Client: The target is a protein from Photorhabdus luminescens subsp. laumondii TTO1, listed as complete genome segment 11/17.

Target sequence: MQKIRLWIISNYNYPVIVNNESLVVDIDTDKSIARFTVWDDLSCMLEILDVDTEKYIINERRELASDNEVIEAFKEFHSLLN

Starting nanobody: EVQLVESGGGLVQPGGSLRLSCAASGFTFSRNTMGWFRQAPGQEREFVALIGLLSGGTDYEDSAKGRFTISRDNAKNTVYLQMNSLKPEDTGVYFCAARFGPSPDARYYQYWGQGTQVTVSS

Co-folded model of the target and the binder:
């Protein structure tokens, strides 16, 4: 998880919260609130909620196998922000 | 540093009431679904109640419906569980937990408290 954290803070200006079990990145846009979560087993959650409707735009869980796959998932997550 | 601190547990007779509190710090409280889970000895943590972010929609496990009420105060960063008509089956350690969207699945919660003991016994 430290490699993933360092990559995110090197490429983006979002706060990254790391605890014993997870890494969390919260992102606000004009129309949405979003969270990217990674656990120690490299499972991830990609979550984007529309702020006006409170419905999920994206609500995806992925079981990934490497830090690089997590980084690619974060890039995809970021590209889906509105 | 993320912290969730439960309080309000204790020993109570069947039919009695307790109000649990969970004070949160180290994250944006209003951006999280808050949940309560309980664990009896030798059992897994079981979902009790949740209250969602934004509009605050609630959900309860079946045996809690009509007896327990979850609420939150975003100005105080605190979630509550009002527990009425308590039964011996409600005995266990009650944990406060947080995640982004609503879910009854303990595996998806990111932040956890230390727990507070609730004992319902005559």
């Amino acid at each position: 998880m430290q490699k993933i954290r360092l990559w995110i803070i090197s490429n983006y200006n979002y706060p990254v919260i790391v605890n014993n079990e997870s890494l969390v990145v919260d992102i606000d846009t004009d129309k949405s609130i979003a969270r990217f979560t990674v656990w120690d087993d490299l499972s991830c959650m990609l979550e984007i909620l529309d702020v006006d409707t409170e419905k999920y735009i994206i609500n995806e869980r992925r079981e990934l196998a490497s830090d690089n796959e997590v980084i690619e998932a974060f890039k995809e997550f970021h590209s889906l922000l509105n | 540093e993320v912290q969730l601190v439960e309080s309000g547990g204790g020993l109570v007779q069947p039919g009695g009431s307790l109000r649990l509190s969970c004070a949160a710090s180290g994250f944006t409280f209003s951006r999280n679904t808050m949940g309560w889970f309980r664990q009896a000895p030798g059992q897994e943590r079981e979902f009790v109640a949740l209250i969602g972010l934004l509009s605050g929609g609630t959900d309860y496990e079946d045996s809690a419906k009509g007896r327990f009420t979850i609420s939150r105060d975003n100005a105080k960063n605190t979630v509550y569980l009002q527990m009425n008509s308590l039964k011996p089956e409600d005995t266990g350690v009650y944990f406060c937990a947080a995640r982004f969207g609503p879910s009854p699945d303990a595996r998806y919660y990111q932040y956890w408290g230390q727990g507070t003991q609730v004992t319902v016994s005559s």

Consultant: All structures and binding effects here are model predictions, so experiments might show something different.

Client: Numbering each chain sequentially, what happens with Y to W at position 108 in the binder's CDR3?

Consultant: Predicted affinity holds about level, so the starting design remains the reference, our best so far. Y108 has no steady target contact, whereas W108 rests against the target's M45 and R61. That added contact brings no clear benefit.

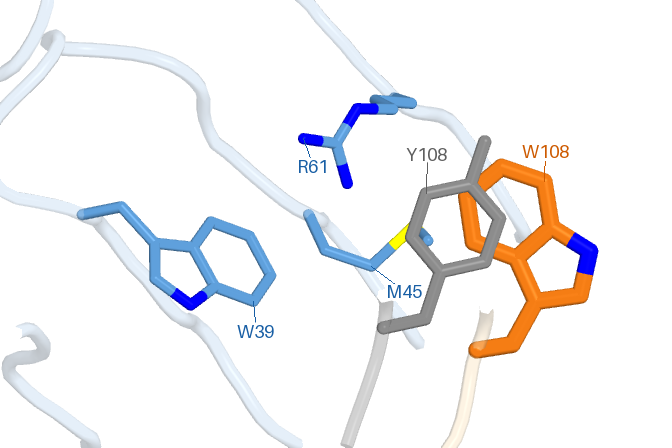
Y to W at position 108, with the old side chain gray, the new one orange, and target W39, M45 and R61 blue. Throughout, dashed lines are the polar contacts of just the one model drawn; some don't hold up in repeat predictions, and the text doesn't count them.

Client: What about G to K at position 52 and L to F at position 53 in CDR2, plus Y to L at position 108?

Consultant: Predicted affinity rises, and this candidate becomes the reference. K52 reaches target E54, where glycine had no steady contact. F53 keeps leucine's hydrophobic contacts with target I33 and L49 and adds a backbone hydrogen bond to E54. L108, like the tyrosine, has no steady partner. A positive charge near E54 plausibly helps, but the three mutations cannot be separated here.

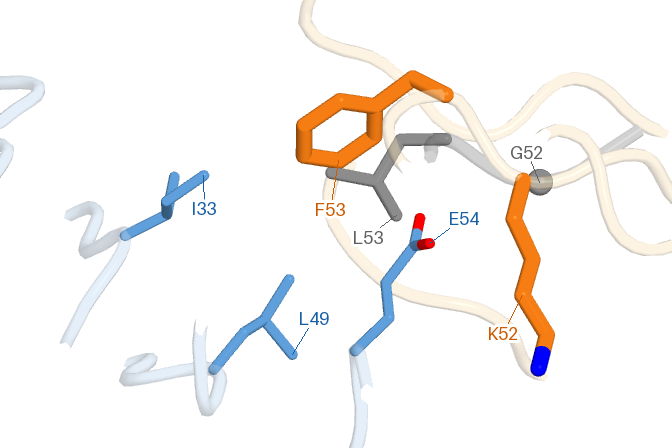
L to F at position 53 and G to K at position 52, with target I33, L49 and E54.

Client: And K to R at position 52?

Consultant: Predicted affinity falls, so K52 stays. Arginine still lies against target E54, but binder F53 loses its backbone hydrogen bond to that residue, and binder Y111 loses its bond to target N19. The broader charged group may unsettle the fit.

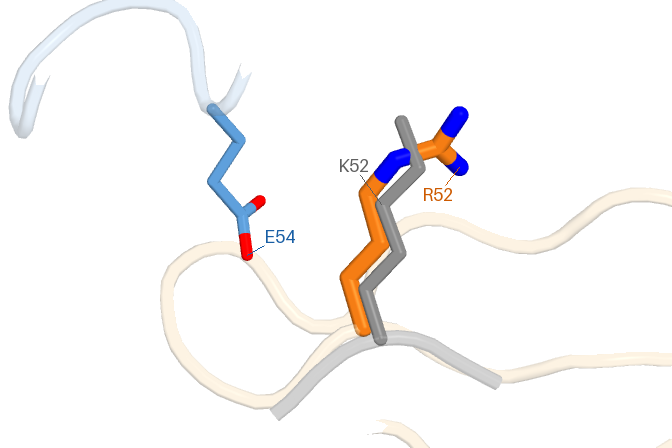
K to R at position 52, beside target E54.

Client: How does Y to L at position 111, in CDR3, fare?

Consultant: There is a large fall in predicted affinity. Y111 hydrogen-bonds to target N19, which a leucine side chain cannot do. This candidate has no reliable placement on the target, so it is unclear whether the hydroxyl or the ring's support of the loop matters.

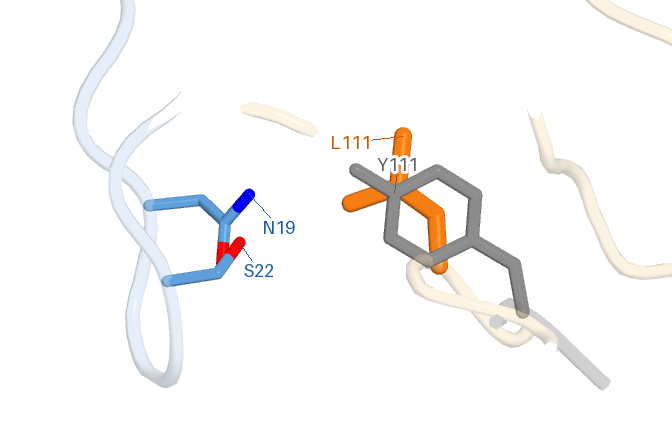
Y to L at position 111, near target N19 and S22.

Client: What does R to Y at position 99 do in that loop?

Consultant: Predicted affinity falls steeply. R99 forms a salt bridge with target E47 and a hydrogen bond with target Y56. No dependable complex emerges with tyrosine, whose rigid ring may be hard to accommodate here.

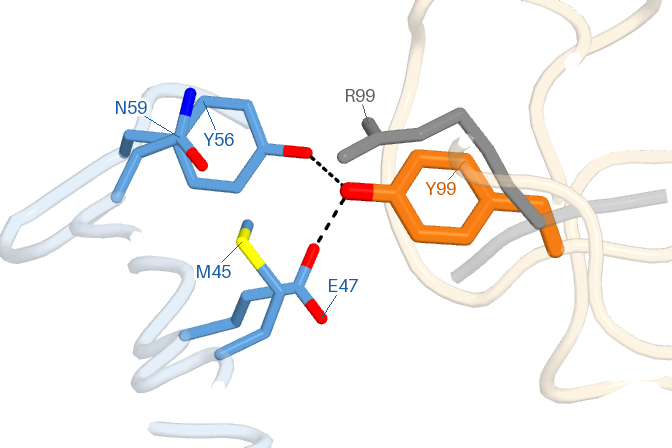
R to Y at position 99, with target M45, E47, Y56 and N59.

Client: Next door, what about F to Y at position 100?

Consultant: With this candidate, predicted affinity falls. F100 sits against target I33, A34, R35, E47 and L49. Tyrosine gains a hydrogen bond to the A34 backbone but leaves E47 and L49, suggesting that its hydroxyl repositions the ring. Some contacts form elsewhere, while binder S55 and Y111 lose hydrogen bonds.

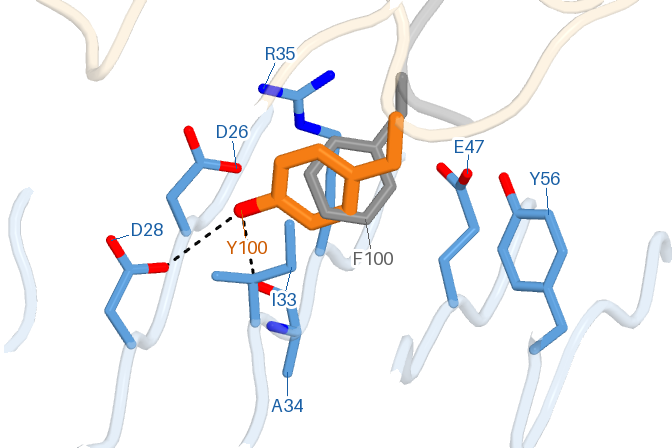
F to Y at position 100, with target residues including I33, A34, R35 and E47.

Client: Suppose a candidate combines N to Y at position 32, G to H at position 56 and Y to H at position 111?

Consultant: Its predicted affinity falls sharply. In the reference, N32 in CDR1 hydrogen-bonds to target R35, Y111 bonds to target N19, and G56 in CDR2 has no steady partner. The new binding arrangement is uncertain, and no single mutation can take the blame.

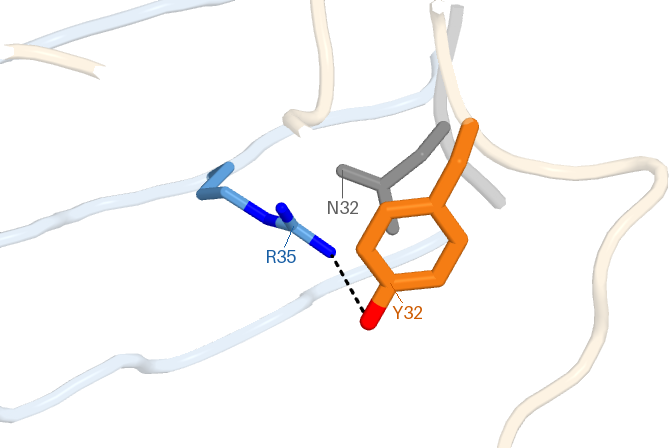
N to Y at position 32, beside target R35.

Client: What follows from G to E at position 101 in CDR3?

Consultant: Predicted affinity falls a long way. G101 hydrogen-bonds through its backbone to target Y56. Glutamate might crowd that close approach or repel target E47, though there is no trustworthy structure to confirm either idea.

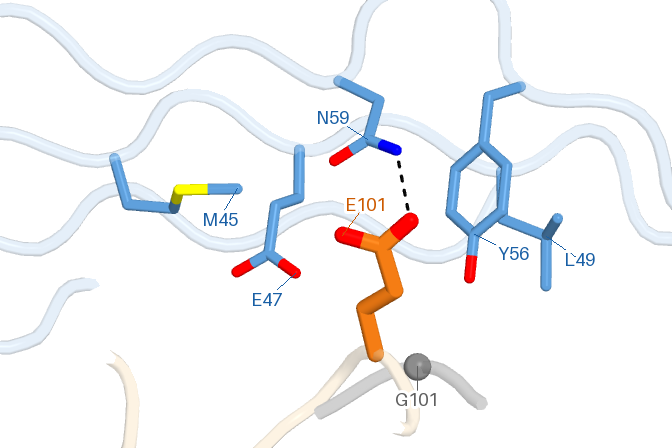
G to E at position 101, with target M45, E47, L49, Y56 and N59.

Client: How about R to Y at position 31, K to Q at position 52 and R to G at position 99 together?

Consultant: The fall in predicted affinity is large. R31 in CDR1 forms salt bridges with target D26 and D28, while K52 and R99 meet target E54 and E47. Removing so much positive charge opposite acidic residues may be costly, but the candidate cannot be placed reliably and the individual effects are unresolved.

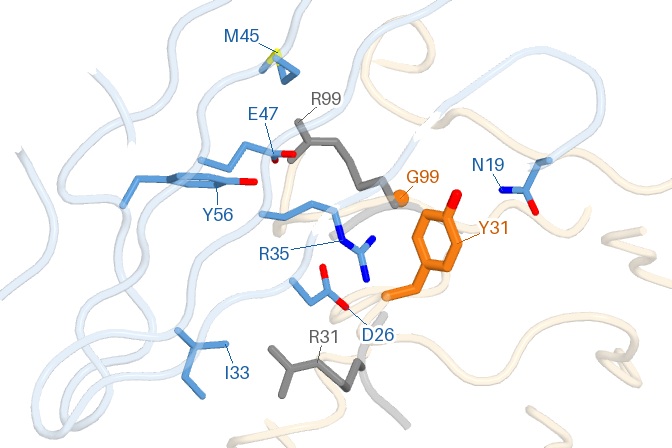
R to Y at position 31 and R to G at position 99, laid onto the reference's pose, with target residues including D26, R35, E47 and Y56.

Client: And G to I at position 101?

Consultant: Predicted affinity falls heavily. Glycine's backbone bond to target Y56 gives way to a complex too uncertain to read. Isoleucine is uncharged, so bulk or backbone restriction seems a likelier shared problem than charge.

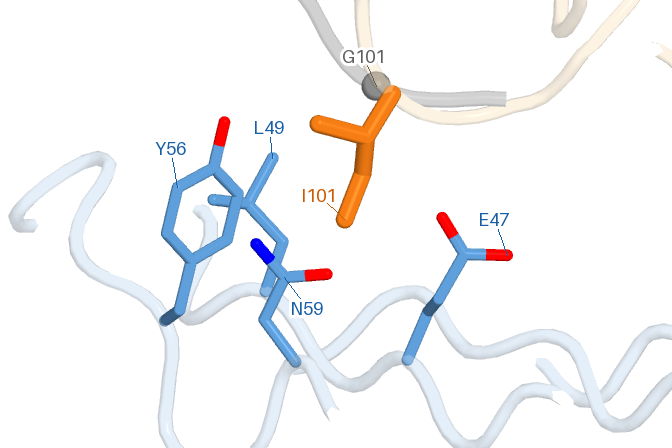
G to I at position 101, near target E47, L49, Y56 and N59.

Client: What about G to N at position 101?

Consultant: Again predicted affinity falls sharply, with no convincing bound arrangement. Acidic, hydrophobic and neutral polar replacements all fare alike, suggesting that the approach to target Y56 needs glycine's small size or flexibility.

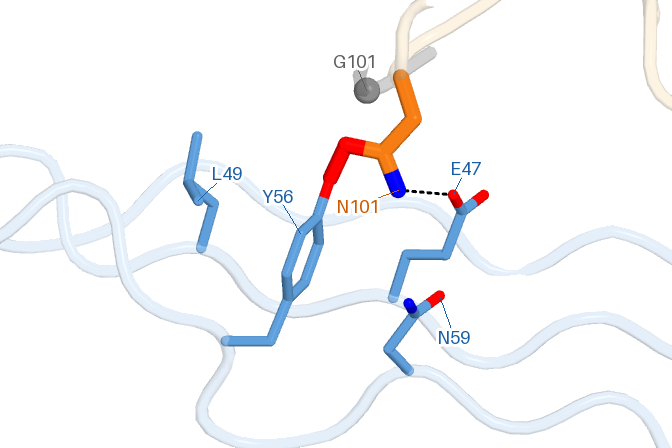
G to N at position 101, near target E47, L49, Y56 and N59.

Client: How does F to V at position 100 compare?

Consultant: Predicted affinity is essentially unchanged, and the reference keeps F100. Valine loses target A34 but still touches I33, R35, E47 and L49. The binder shifts: its R31 loses the salt bridge to target D28, while its T28 gains a hydrogen bond there. Such trades may cancel out, and an aromatic ring appears dispensable.

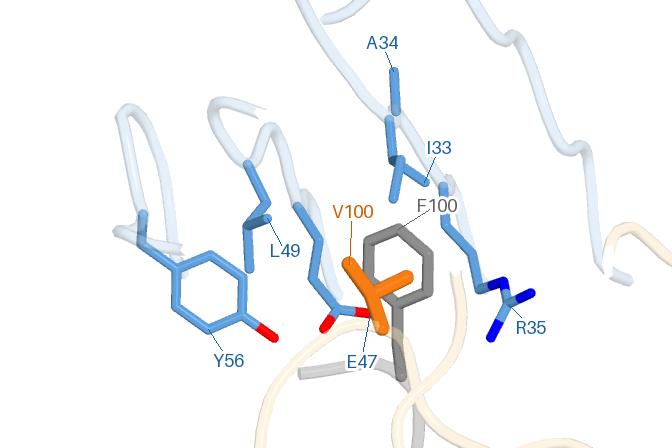
F to V at position 100, with target I33, A34, R35, E47, L49 and Y56.

Client: And F to M at position 100?

Consultant: Here predicted affinity falls. Methionine keeps most of phenylalanine's partners but exchanges target L49 for I48, and binder Y111 loses its bond to target N19. Tyrosine also gives up L49 whereas valine keeps it, so that hydrophobic contact may matter.

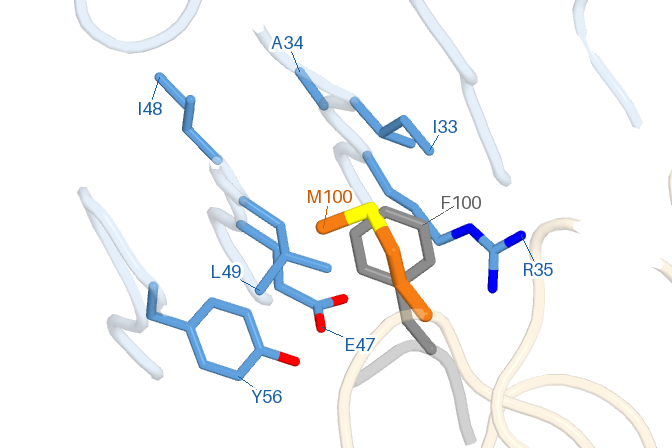
F to M at position 100, with target residues including I33, R35, I48 and L49.

Client: What happens on reverting K to G at position 52?

Consultant: Predicted affinity falls, which isolates a contribution from lysine. Its contact with target E54 disappears, binder F53 loses target L49 and the backbone bond to E54, and binder L54 loses target V51. K52 seems to help seat its CDR2 neighbors.

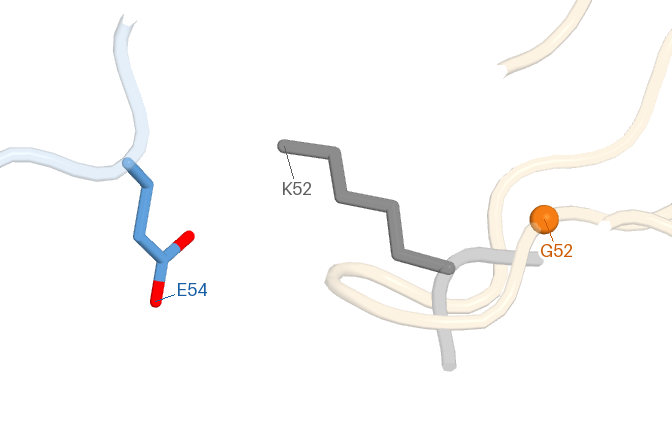
K to G at position 52, beside target E54.

Client: What does L to F at position 54 do in CDR2?

Consultant: It brings a steep fall in predicted affinity. Binder L54 nestles against target I33, V51 and E54, with a backbone hydrogen bond to E54. Phenylalanine may be too bulky for that space, although its placement is unresolved.

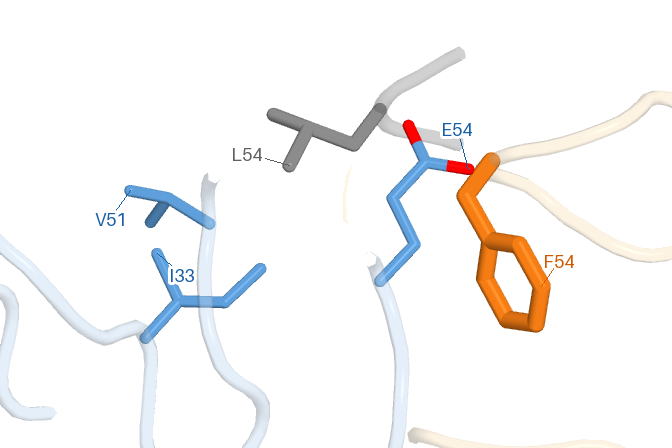
L to F at position 54, with target I33, V51 and E54.

Client: How about Q to D at position 110 in CDR3?

Consultant: Predicted affinity rises, making this candidate the reference. Q110 only grazes target S22, V24, R35, T37 and W39, and D110 just brushes W39. Binder R99 gains a hydrogen bond to target N59, while binder Y111 loses its bond to target N19, so that bond appears dispensable. These contacts do not clearly explain the gain.

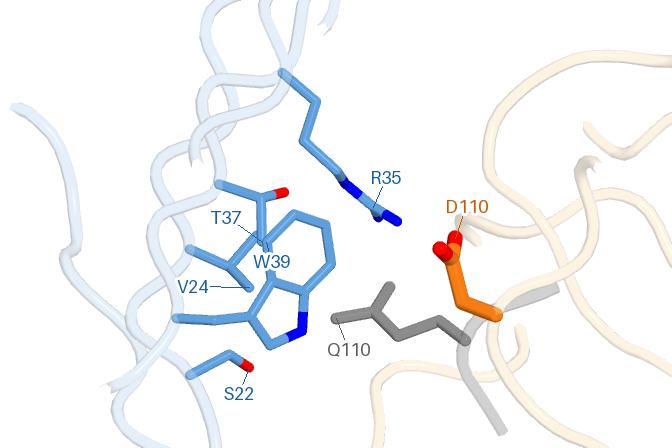
Q to D at position 110, with target S22, V24, R35, T37 and W39.

Client: And R to G at position 99 on its own?

Consultant: Predicted affinity rises, and G99 joins the reference. Arginine's salt bridge to target E47 and hydrogen bonds to Y56 and N59 vanish, and glycine makes no steady contact. However, binder L108 now settles against target Y56 and N59, and binder P102 against target E54. Removing a large side chain may let CDR3 fit more closely, consistent with tyrosine's poor showing. The earlier candidate containing G99 also changed R31 and K52 and lacked D110, so it could not reveal this effect.

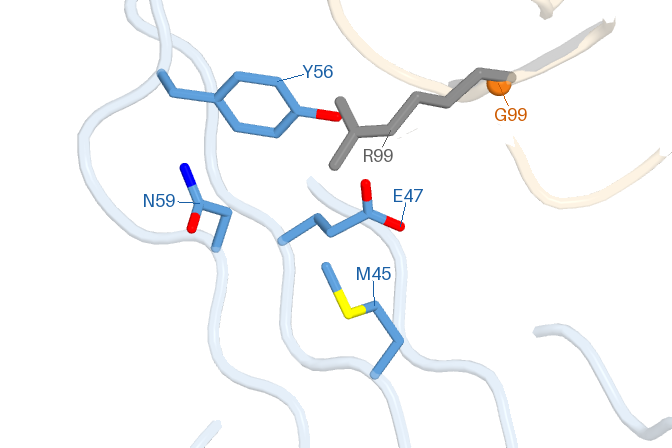
R to G at position 99, with target M45, E47, Y56 and N59.

Client: What about N to Q at position 32?

Consultant: Predicted affinity falls, so N32 stays. Both amides hydrogen-bond to target R35, but with the longer glutamine, binder R31 sits close to that arginine. Repulsion between the positive charges may explain the loss.

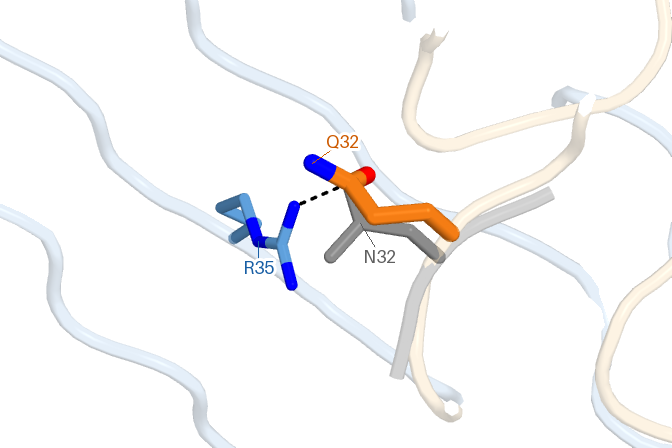
N to Q at position 32, beside target R35.

Client: Which design is best overall?

Consultant: It carries G to K at position 52, L to F at position 53, R to G at position 99, Y to L at position 108 and Q to D at position 110. Predicted affinity is far above the start, and the interface is modelled with confidence.

Final sequence: EVQLVESGGGLVQPGGSLRLSCAASGFTFSRNTMGWFRQAPGQEREFVALIKFLSGGTDYEDSAKGRFTISRDNAKNTVYLQMNSLKPEDTGVYFCAAGFGPSPDARLYDYWGQGTQVTVSS

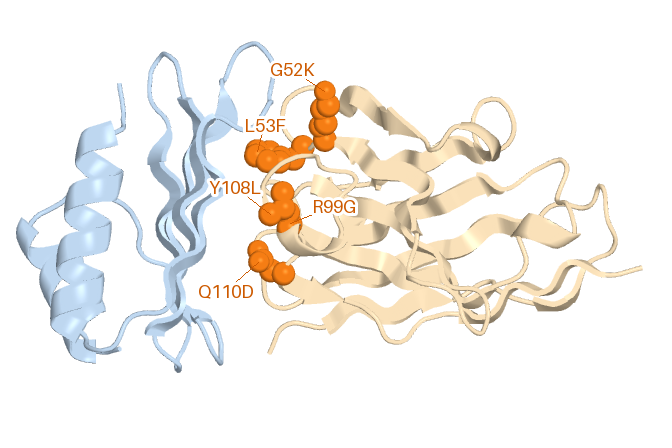
The whole final complex, with the target pale blue, the binder pale orange and side chains that differ from the start as orange spheres.

Client: What does this target want from a binder?

Consultant: In CDR1, the predictions favor positive R31 facing target D26 and D28, and the short amide of N32 bonding to target R35. In CDR2, they favor K52 beside target E54 and hydrophobic F53 and L54 against target I33, with binder positions 53 to 55 hydrogen-bonding to E54.

In CDR3, they favor phenylalanine or valine at 100, spanning target I33 and L49, and glycine at 101. With D110 present, glycine is also preferred at 99, where it accompanies L108 resting on target Y56 and N59. In the final complex, acidic D110 touches target W39 and forms a salt bridge with target R61, despite lying near the like charge of E47.

The predictions argue against side chains at binder position 101, the aromatic replacements tried at 54 and 99, tyrosine or methionine at 100, and leucine at 111. Even conservative choices, arginine at 52 or glutamine at 32, lower predicted affinity.